Side-chain edits to a minibinder against a MobB domain protein

The surface that the binder covers consists of two exposed β-strand edges and a neighboring, largely hydrophobic helix. It belongs to a molybdopterin-guanine dinucleotide biosynthesis protein B (MobB) domain-containing protein from Thermoprotei. All structures and binding effects described here come from computation, not experiment.

Target sequence: MLLVAITGRKKSGKTRLAESLANTLSGKWKVAFMKHIHHAGEPLDRVGSDTYRLTEAGAKAVIGVSPDAIFLRAKMNGEDFDLALKLLEVVCSDCELVLIEGFHTLLSKRDEVTRIYVAQDDDEASSVAKESPAPSFIYCESCKIEEASGIKILKSVKELADVIEEMLVG

Starting 83-residue binder: RRSFFLLLSIEFEPGDDDDDDDDLRRELISKLAEYLLAAAEKEEEEDDDDDDDDDDDVEFIAQLAKKVGVKSASLWKYFYDDD

This is the structural model for those sequences.
């Protein structure tokens, strides 16, 4: 299971890149997704009128069931990334790639995660390439340079997908 | 220690026989709910994790998920405090 995080500044196009990359790779590879959001009010309790729900036991978990899917929501304490990853491994052990958006506080310290930084220009790409730890790759459609401090700069979804496929094949 | 929510969404592959697929999906749902509730009720990280045969339960759930046919999985983390 390869872990790839898409990182960058607000409104850098991270979400669009993650979606485009997933669409490109999902035809050949089994892809799972992890996302951290700050907005409350998850609407999953509004699943269709024919859906049966299990009542929460101790108010910690809610289960929604439909013909094509299940939803499990739980209130948790403690560390979240390792549990989140374990849950994905349990339900999709044949998932080959996990695309991660958010979780940035935890991901910058984890060497097992391939980090893709979305830069908007050569100056940003050069600056982030000098950070410690540096990203594994930089994605920048508008950059003129092809590398910064030894880190390859990828300029299209196809280039990024090709690099990720090389890592998946190993 | 701030509480948060995990939402796990699992999409299934299309099935041919609703009766058999329903039984496998119900078993998967039951086992996942048990696992997730056990994880949620641990307020301390020291409770016999390595002695509780978690690896055997996890492997059973993983094999069951393969039999059911999982098309995609997504996991979301969120907090209530934006509103």
């Amino acid at each position: 299971m390869l872990l790839v995080a898409i990182t960058g500044r607000k409104k850098s196009g991270k979400t669009r890149l993650a979606e485009s990359l997933a669409n490109t790779l999902s035809g050949k590879w089994k892809v799972a997704f992890m996302k951290h959001i700050h907005h409350a009010g998850e609407p999953l309790d509004r699943v269709g009128s024919d859906t049966y729900r299990l009542t929460e036991a101790g108010a910690k978990a809610v289960i929604g069931v439909s013909p094509d899917a299940i939803f499990l929501r739980a209130k948790m304490n403690g560390e979240d990334f390792d549990l989140a990853l374990k849950l994905l491994e349990v339900v999709c052990s044949d998932c080959e790639l996990v695309l991660i958006e958010g979780f940035h506080t935890l991901l910058s310290k984890r060497d097992e995660v391939t980090r893709i930084y979305v830069a908007q220009d050569d100056d940003e790409a050069s600056s982030v390439a000098k950070e410690s730890p540096a990203p594994s790759f930089i994605y920048c459609e508008s950059c003129k340079i092809e590398e910064a401090s030894g880190i390859k700069i990828l300029k299209s979804v196809k280039e990024l997908a090709d690099v990720i496929e090389e890592m998946l094949v190993g | 220690r701030r509480s948060f929510f995990l939402l796990l969404s699992i999409e299934f592959e299309p099935g041919d026989d609703d009766d058999d697929d329903d039984d496998l999906r119900r078993e998967l749902i039951s086992k996942l709910a048990e696992y997730l509730l056990a994880a949620a009720e641990k307020e301390e990280e020291e409770d016999d994790d390595d002695d509780d045969d978690d690896d055997d339960d996890v492997e059973f759930i993983a094999q069951l998920a393969k039999k059911v046919g999982v098309k995609s999985a997504s996991l979301w983390k969120y907090f209530y405090d934006d509103d």

The binder's first strand pairs with the target's backbone between D68 and M76, and its second strand pairs with the edge around target F33 to I37. Its two helices lie against the target helix bearing L83, L87, V90 and V91. Each mutant carries one edit and is compared with the reference, the best design up to that point, which is initially the starting binder.

F4→H alters a first-strand residue that hydrogen-bonds to the backbone of target M76 and contacts M76, N77 and D80. The mutant has higher predicted affinity than the starting binder and becomes the reference. Histidine keeps both interactions with M76 but otherwise lies against target G78 and E79. A smaller, more polar ring may suit this acidic loop better than phenylalanine does.

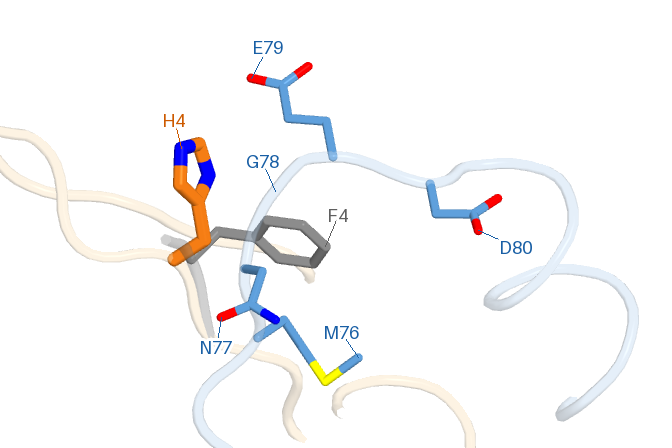
Binder edit F4→H beside target M76 to D80, with the old side chain in gray, the new one in orange and target residues in blue. Only one of the repeated predictions is pictured each time, with dashes for its possible hydrogen bonds; the discussion ignores those that don't recur across predictions.

W76→D replaces a second-strand tryptophan that rests against target K35. With this edit, the target is expected to find the binder a looser partner, so tryptophan stays. The aspartate touches target I37 but forms no salt bridge with K35. A broad ring probably covers the lysine's aliphatic stem in a way that a short carboxylate cannot.

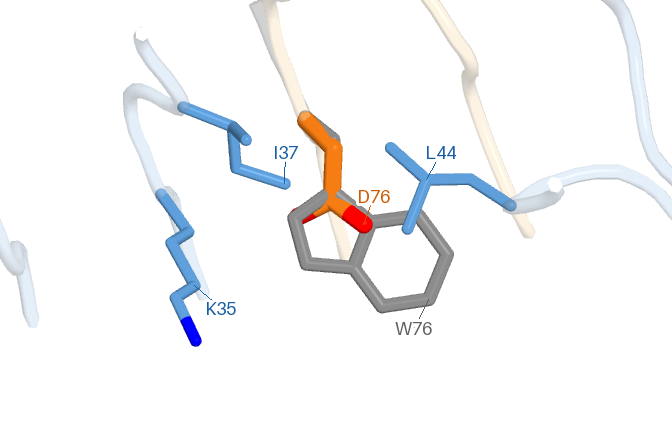
Binder edit W76→D with target K35, I37 and L44.

L75→V shortens a second-strand residue that pairs with the backbone of target F33 and K35 and contacts A84, L87 and L88. Predicted binding is better than that of the reference, and the edit is carried forward. Valine gives up L87 but retains the rest, while binder L36 regains a contact with target A74. Its β-branched shape favors strand geometry and may fit more easily against the target helix.

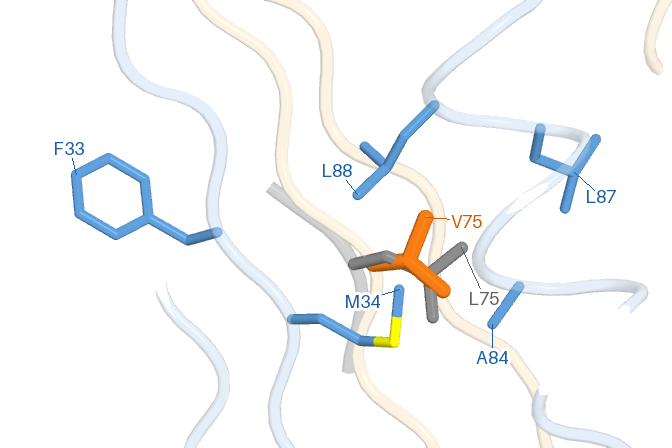
Binder edit L75→V with target F33, M34, A84, L87 and L88.

L7→E puts a charge on the first strand, where leucine lies against target F71 and R73. Following this edit, the binder is predicted to bind much more weakly, and leucine is retained. Glutamate reaches both residues and even forms a salt bridge with R73, but binder A33 and L36 lose contact with target L72. The cost of stripping water from a carboxylate beside F71 probably outweighs the new ion pair.

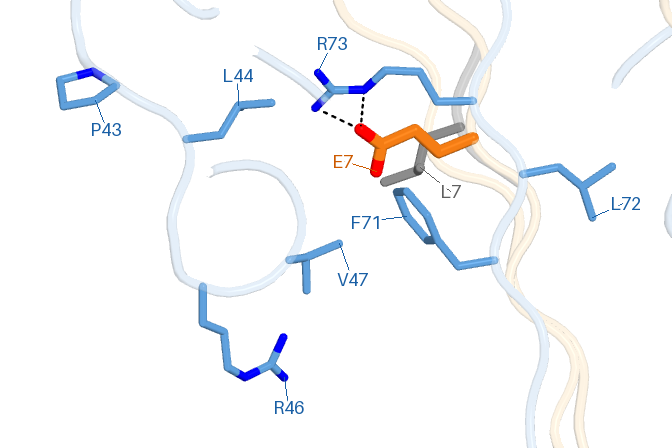
Binder edit L7→E with nearby target residues, including L44, F71 and R73.

K77→M removes a charge from the second strand. The lysine pairs with the backbone of target K35 and I37, touches H36, E79 and F103, and hydrogen-bonds to the backbone of G78. The edit yields a far tighter binder in the prediction and joins the reference. Methionine preserves the strand pairing and settles against target D80, A84 and F103, while binder Y78 gains contacts with target H39, E42 and R73. The site appears sheltered enough to favor a flexible nonpolar chain, despite the acidic residues nearby.

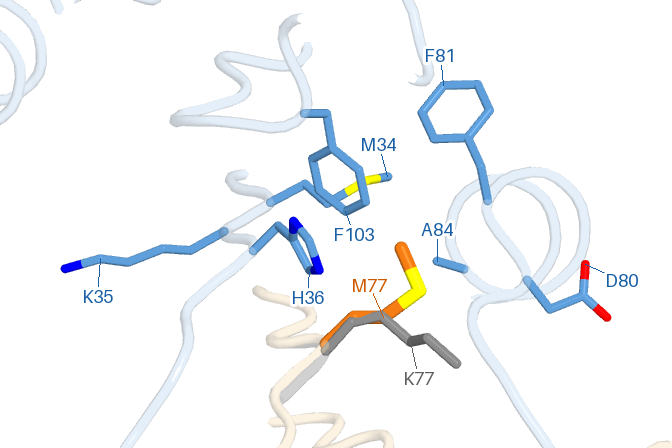
Binder edit K77→M with nearby target residues, including H36, D80, A84 and F103.

F79→Y adds a hydroxyl to a second-strand residue that contacts target H36, I37 and H38 and pairs with the backbone of I37 and H39. Computed affinity roughly matches that of the reference, which is left unchanged. Tyrosine keeps the pairing and the contacts with I37 and H38 but loses H36. Its hydroxyl finds no partner on the target, which may explain why it adds nothing.

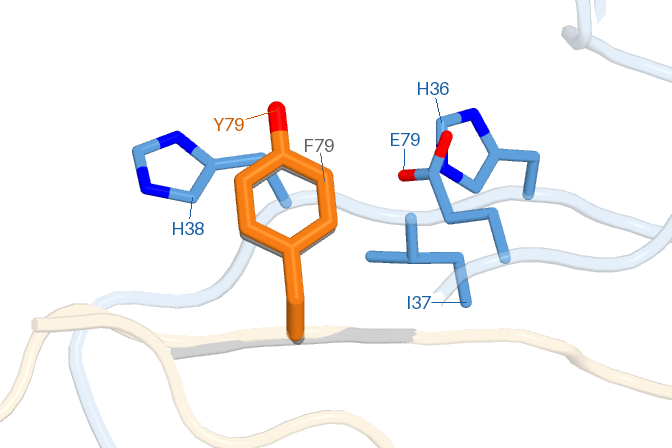
Binder edit F79→Y with target H36, I37, H38 and E79.

A62→R lengthens a second-helix residue that only grazes target V90. The target is expected to find this mutant about as good a partner as the reference, and the edit is not kept. Arginine forms a salt bridge with target E89 and touches S93, but it also approaches the positive K86, and binder V58 loses target V90. These gains and costs plausibly cancel.

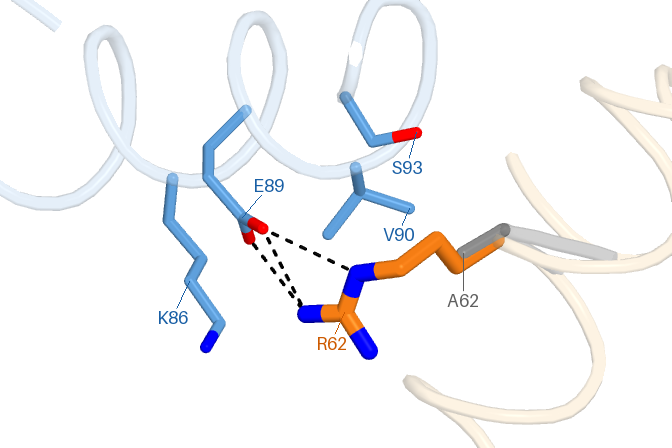
Binder edit A62→R with target K86, E89, V90 and S93.

R25→K changes a first-helix residue that hydrogen-bonds to the backbone of target P67. Modelled binding is on par with that of the reference, so arginine remains. Lysine loses the hydrogen bond and only brushes P67. The bond seems to contribute little, perhaps because water can readily replace it.

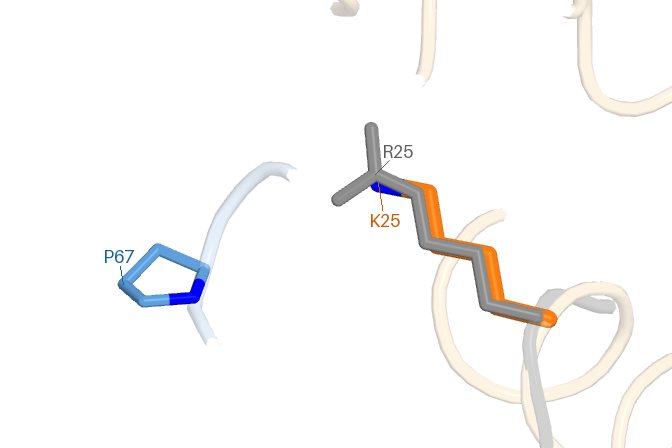
Binder edit R25→K with target P67.

F5→V removes a first-strand ring that lies across target R73 and K75. Afterward the binder is predicted to bind more weakly, and the edit is dropped. Valine reaches R73 but not K75, and binder L8 loses target V91. Although valine suits a strand, it is probably too small to cover the long stems of both basic residues.

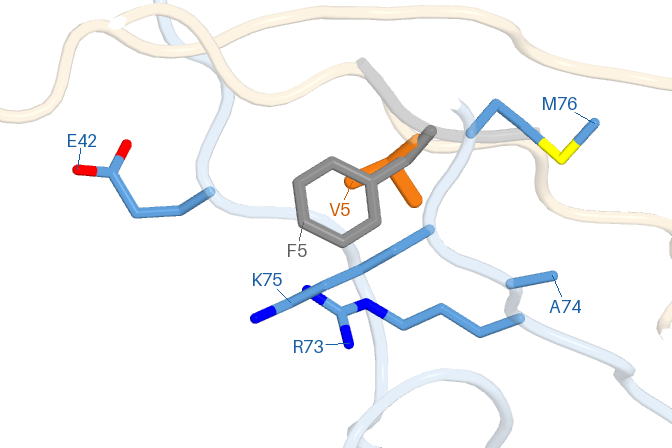
Binder edit F5→V with target E42 and R73 to M76.

H4→D revisits the position where histidine bonds to the backbone of target M76 and contacts M76, G78 and E79. The edit yields a much looser binder in the model, and histidine is kept. Aspartate retains only the backbone bond and brings a negative charge toward target E79 and D80. Taken with the original phenylalanine, this suggests that the site favors a ring, preferably a polar one, and that polarity alone is insufficient.

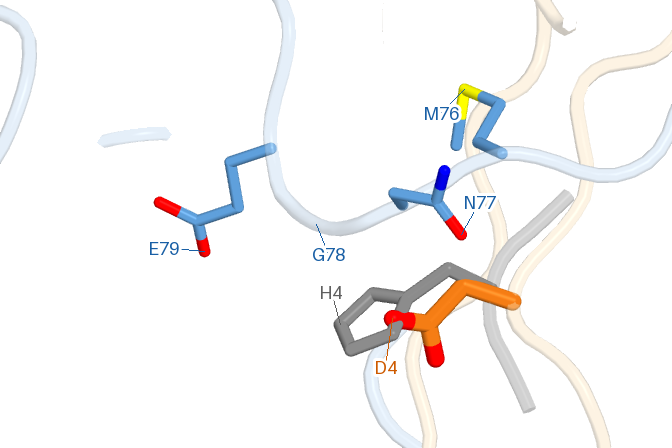
Binder edit H4→D with target M76, N77, G78 and E79.

L6→F enlarges a first-strand residue that pairs with the backbone of target A74 and nestles among M76, L83 and L87. Predicted affinity falls far below that of the reference, which keeps its leucine. Phenylalanine holds all these interactions and adds target D80 and A84, but binder L8 loses target V91 and binder L36 loses target L83. The rigid ring probably overfills the space and displaces its neighbors.

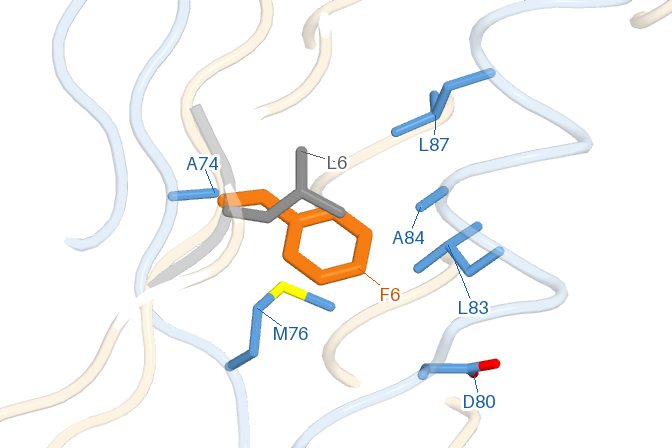
Binder edit L6→F with target A74, M76, D80, L83, A84 and L87.

L6→M replaces the same leucine, set among target M76, L83 and L87, with an unbranched chain. The target is expected to find this an essentially unchanged partner, and the reference stands. Methionine keeps the leucine's contacts and adds target A84 without the neighboring losses seen with phenylalanine. The pocket thus seems to accept a nonpolar chain of about leucine's volume that can adapt to its shape.

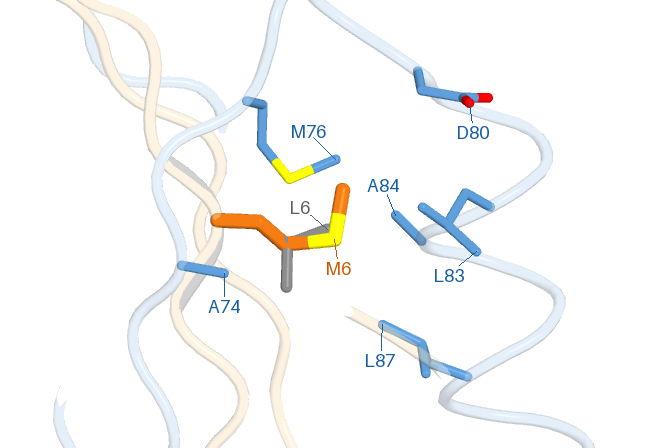
Binder edit L6→M with target A74, M76, D80, L83, A84 and L87.

Y35→E replaces a first-helix ring that leans on target L87. Computed binding is worse than that of the reference, so tyrosine stays. Glutamate makes no consistent contact with the target, even with K86 nearby, and binder L36 loses target L83. The likely cost is the loss of nonpolar cover over the target helix.

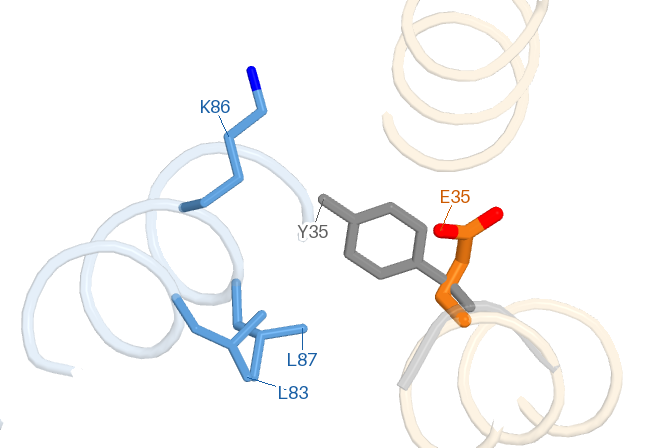
Binder edit Y35→E with target L83, K86 and L87.

E44→H alters a first-helix residue that forms a salt bridge with target K60. The mutant is predicted to bind about as strongly as before and is not adopted. Histidine has no lasting contact with the target. The lost salt bridge therefore appears dispensable, as is common for ion pairs exposed to water.

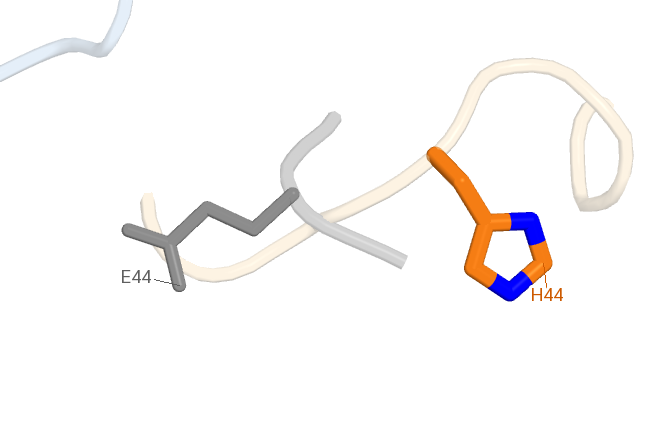
Binder edit E44→H, with the old binder overlaid on the new pose and no target residue near enough to be drawn.

A39→L enlarges a first-helix residue that touches target L83. The edit yields a looser binder in the prediction and is set aside. Leucine still touches only L83, while binder A33 loses target L72 and binder L36 loses target L83. The added bulk may push the binder's helix slightly away from the target.

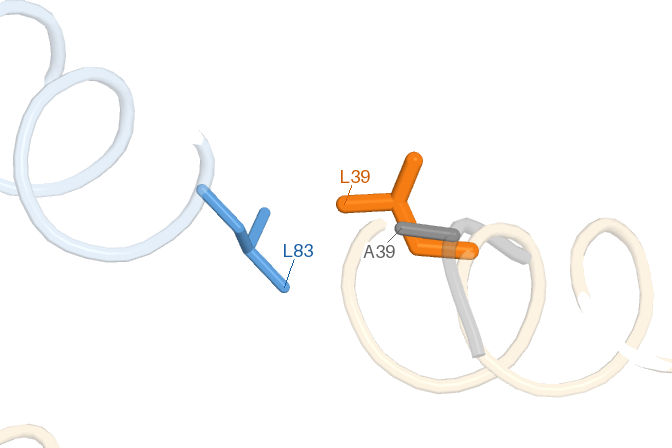
Binder edit A39→L with target L83.

The best design overall combines F4→H, L75→V and K77→M. It is predicted to bind far better than the starting binder, and its interface is modelled with confidence.

Final binder: RRSHFLLLSIEFEPGDDDDDDDDLRRELISKLAEYLLAAAEKEEEEDDDDDDDDDDDVEFIAQLAKKVGVKSASVWMYFYDDD

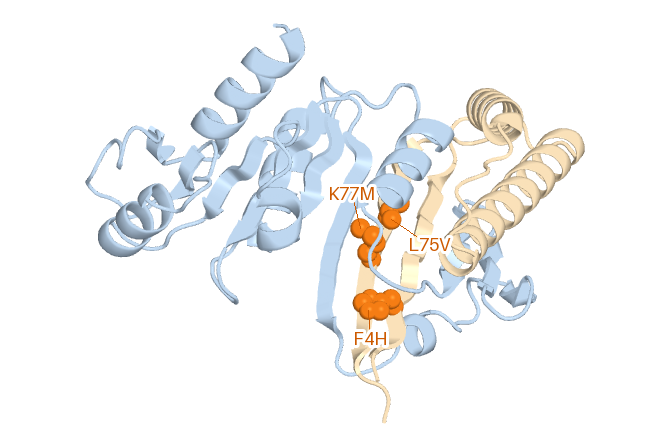
The final complex, with the target in pale blue, the binder in pale orange and side chains that differ from the start as orange spheres.

Against this target, the predictions favor a binder that pairs with both strand edges and fills the space between them with closely fitted nonpolar side chains. On the binder's first strand, they favor histidine at position 4, a large ring at 5, leucine or methionine at 6, and leucine rather than an acid at 7. On the second strand, they favor compact valine at 75, tryptophan at 76 and, most strongly, methionine in place of lysine at 77, with either phenylalanine or tyrosine at 79. On the first helix, tyrosine at 35 and a small residue at 39 suit the patch around target L83 and L87.

The predictions disfavor acidic replacements at binder positions 4, 7, 35 and 76, trimming the ring at 5, and extra bulk at 6 or 39. Polar contacts made or lost at binder positions 25, 44 and 62 have little computed effect, so the fit along the paired strands and the target helix appears to matter more than additional salt bridges.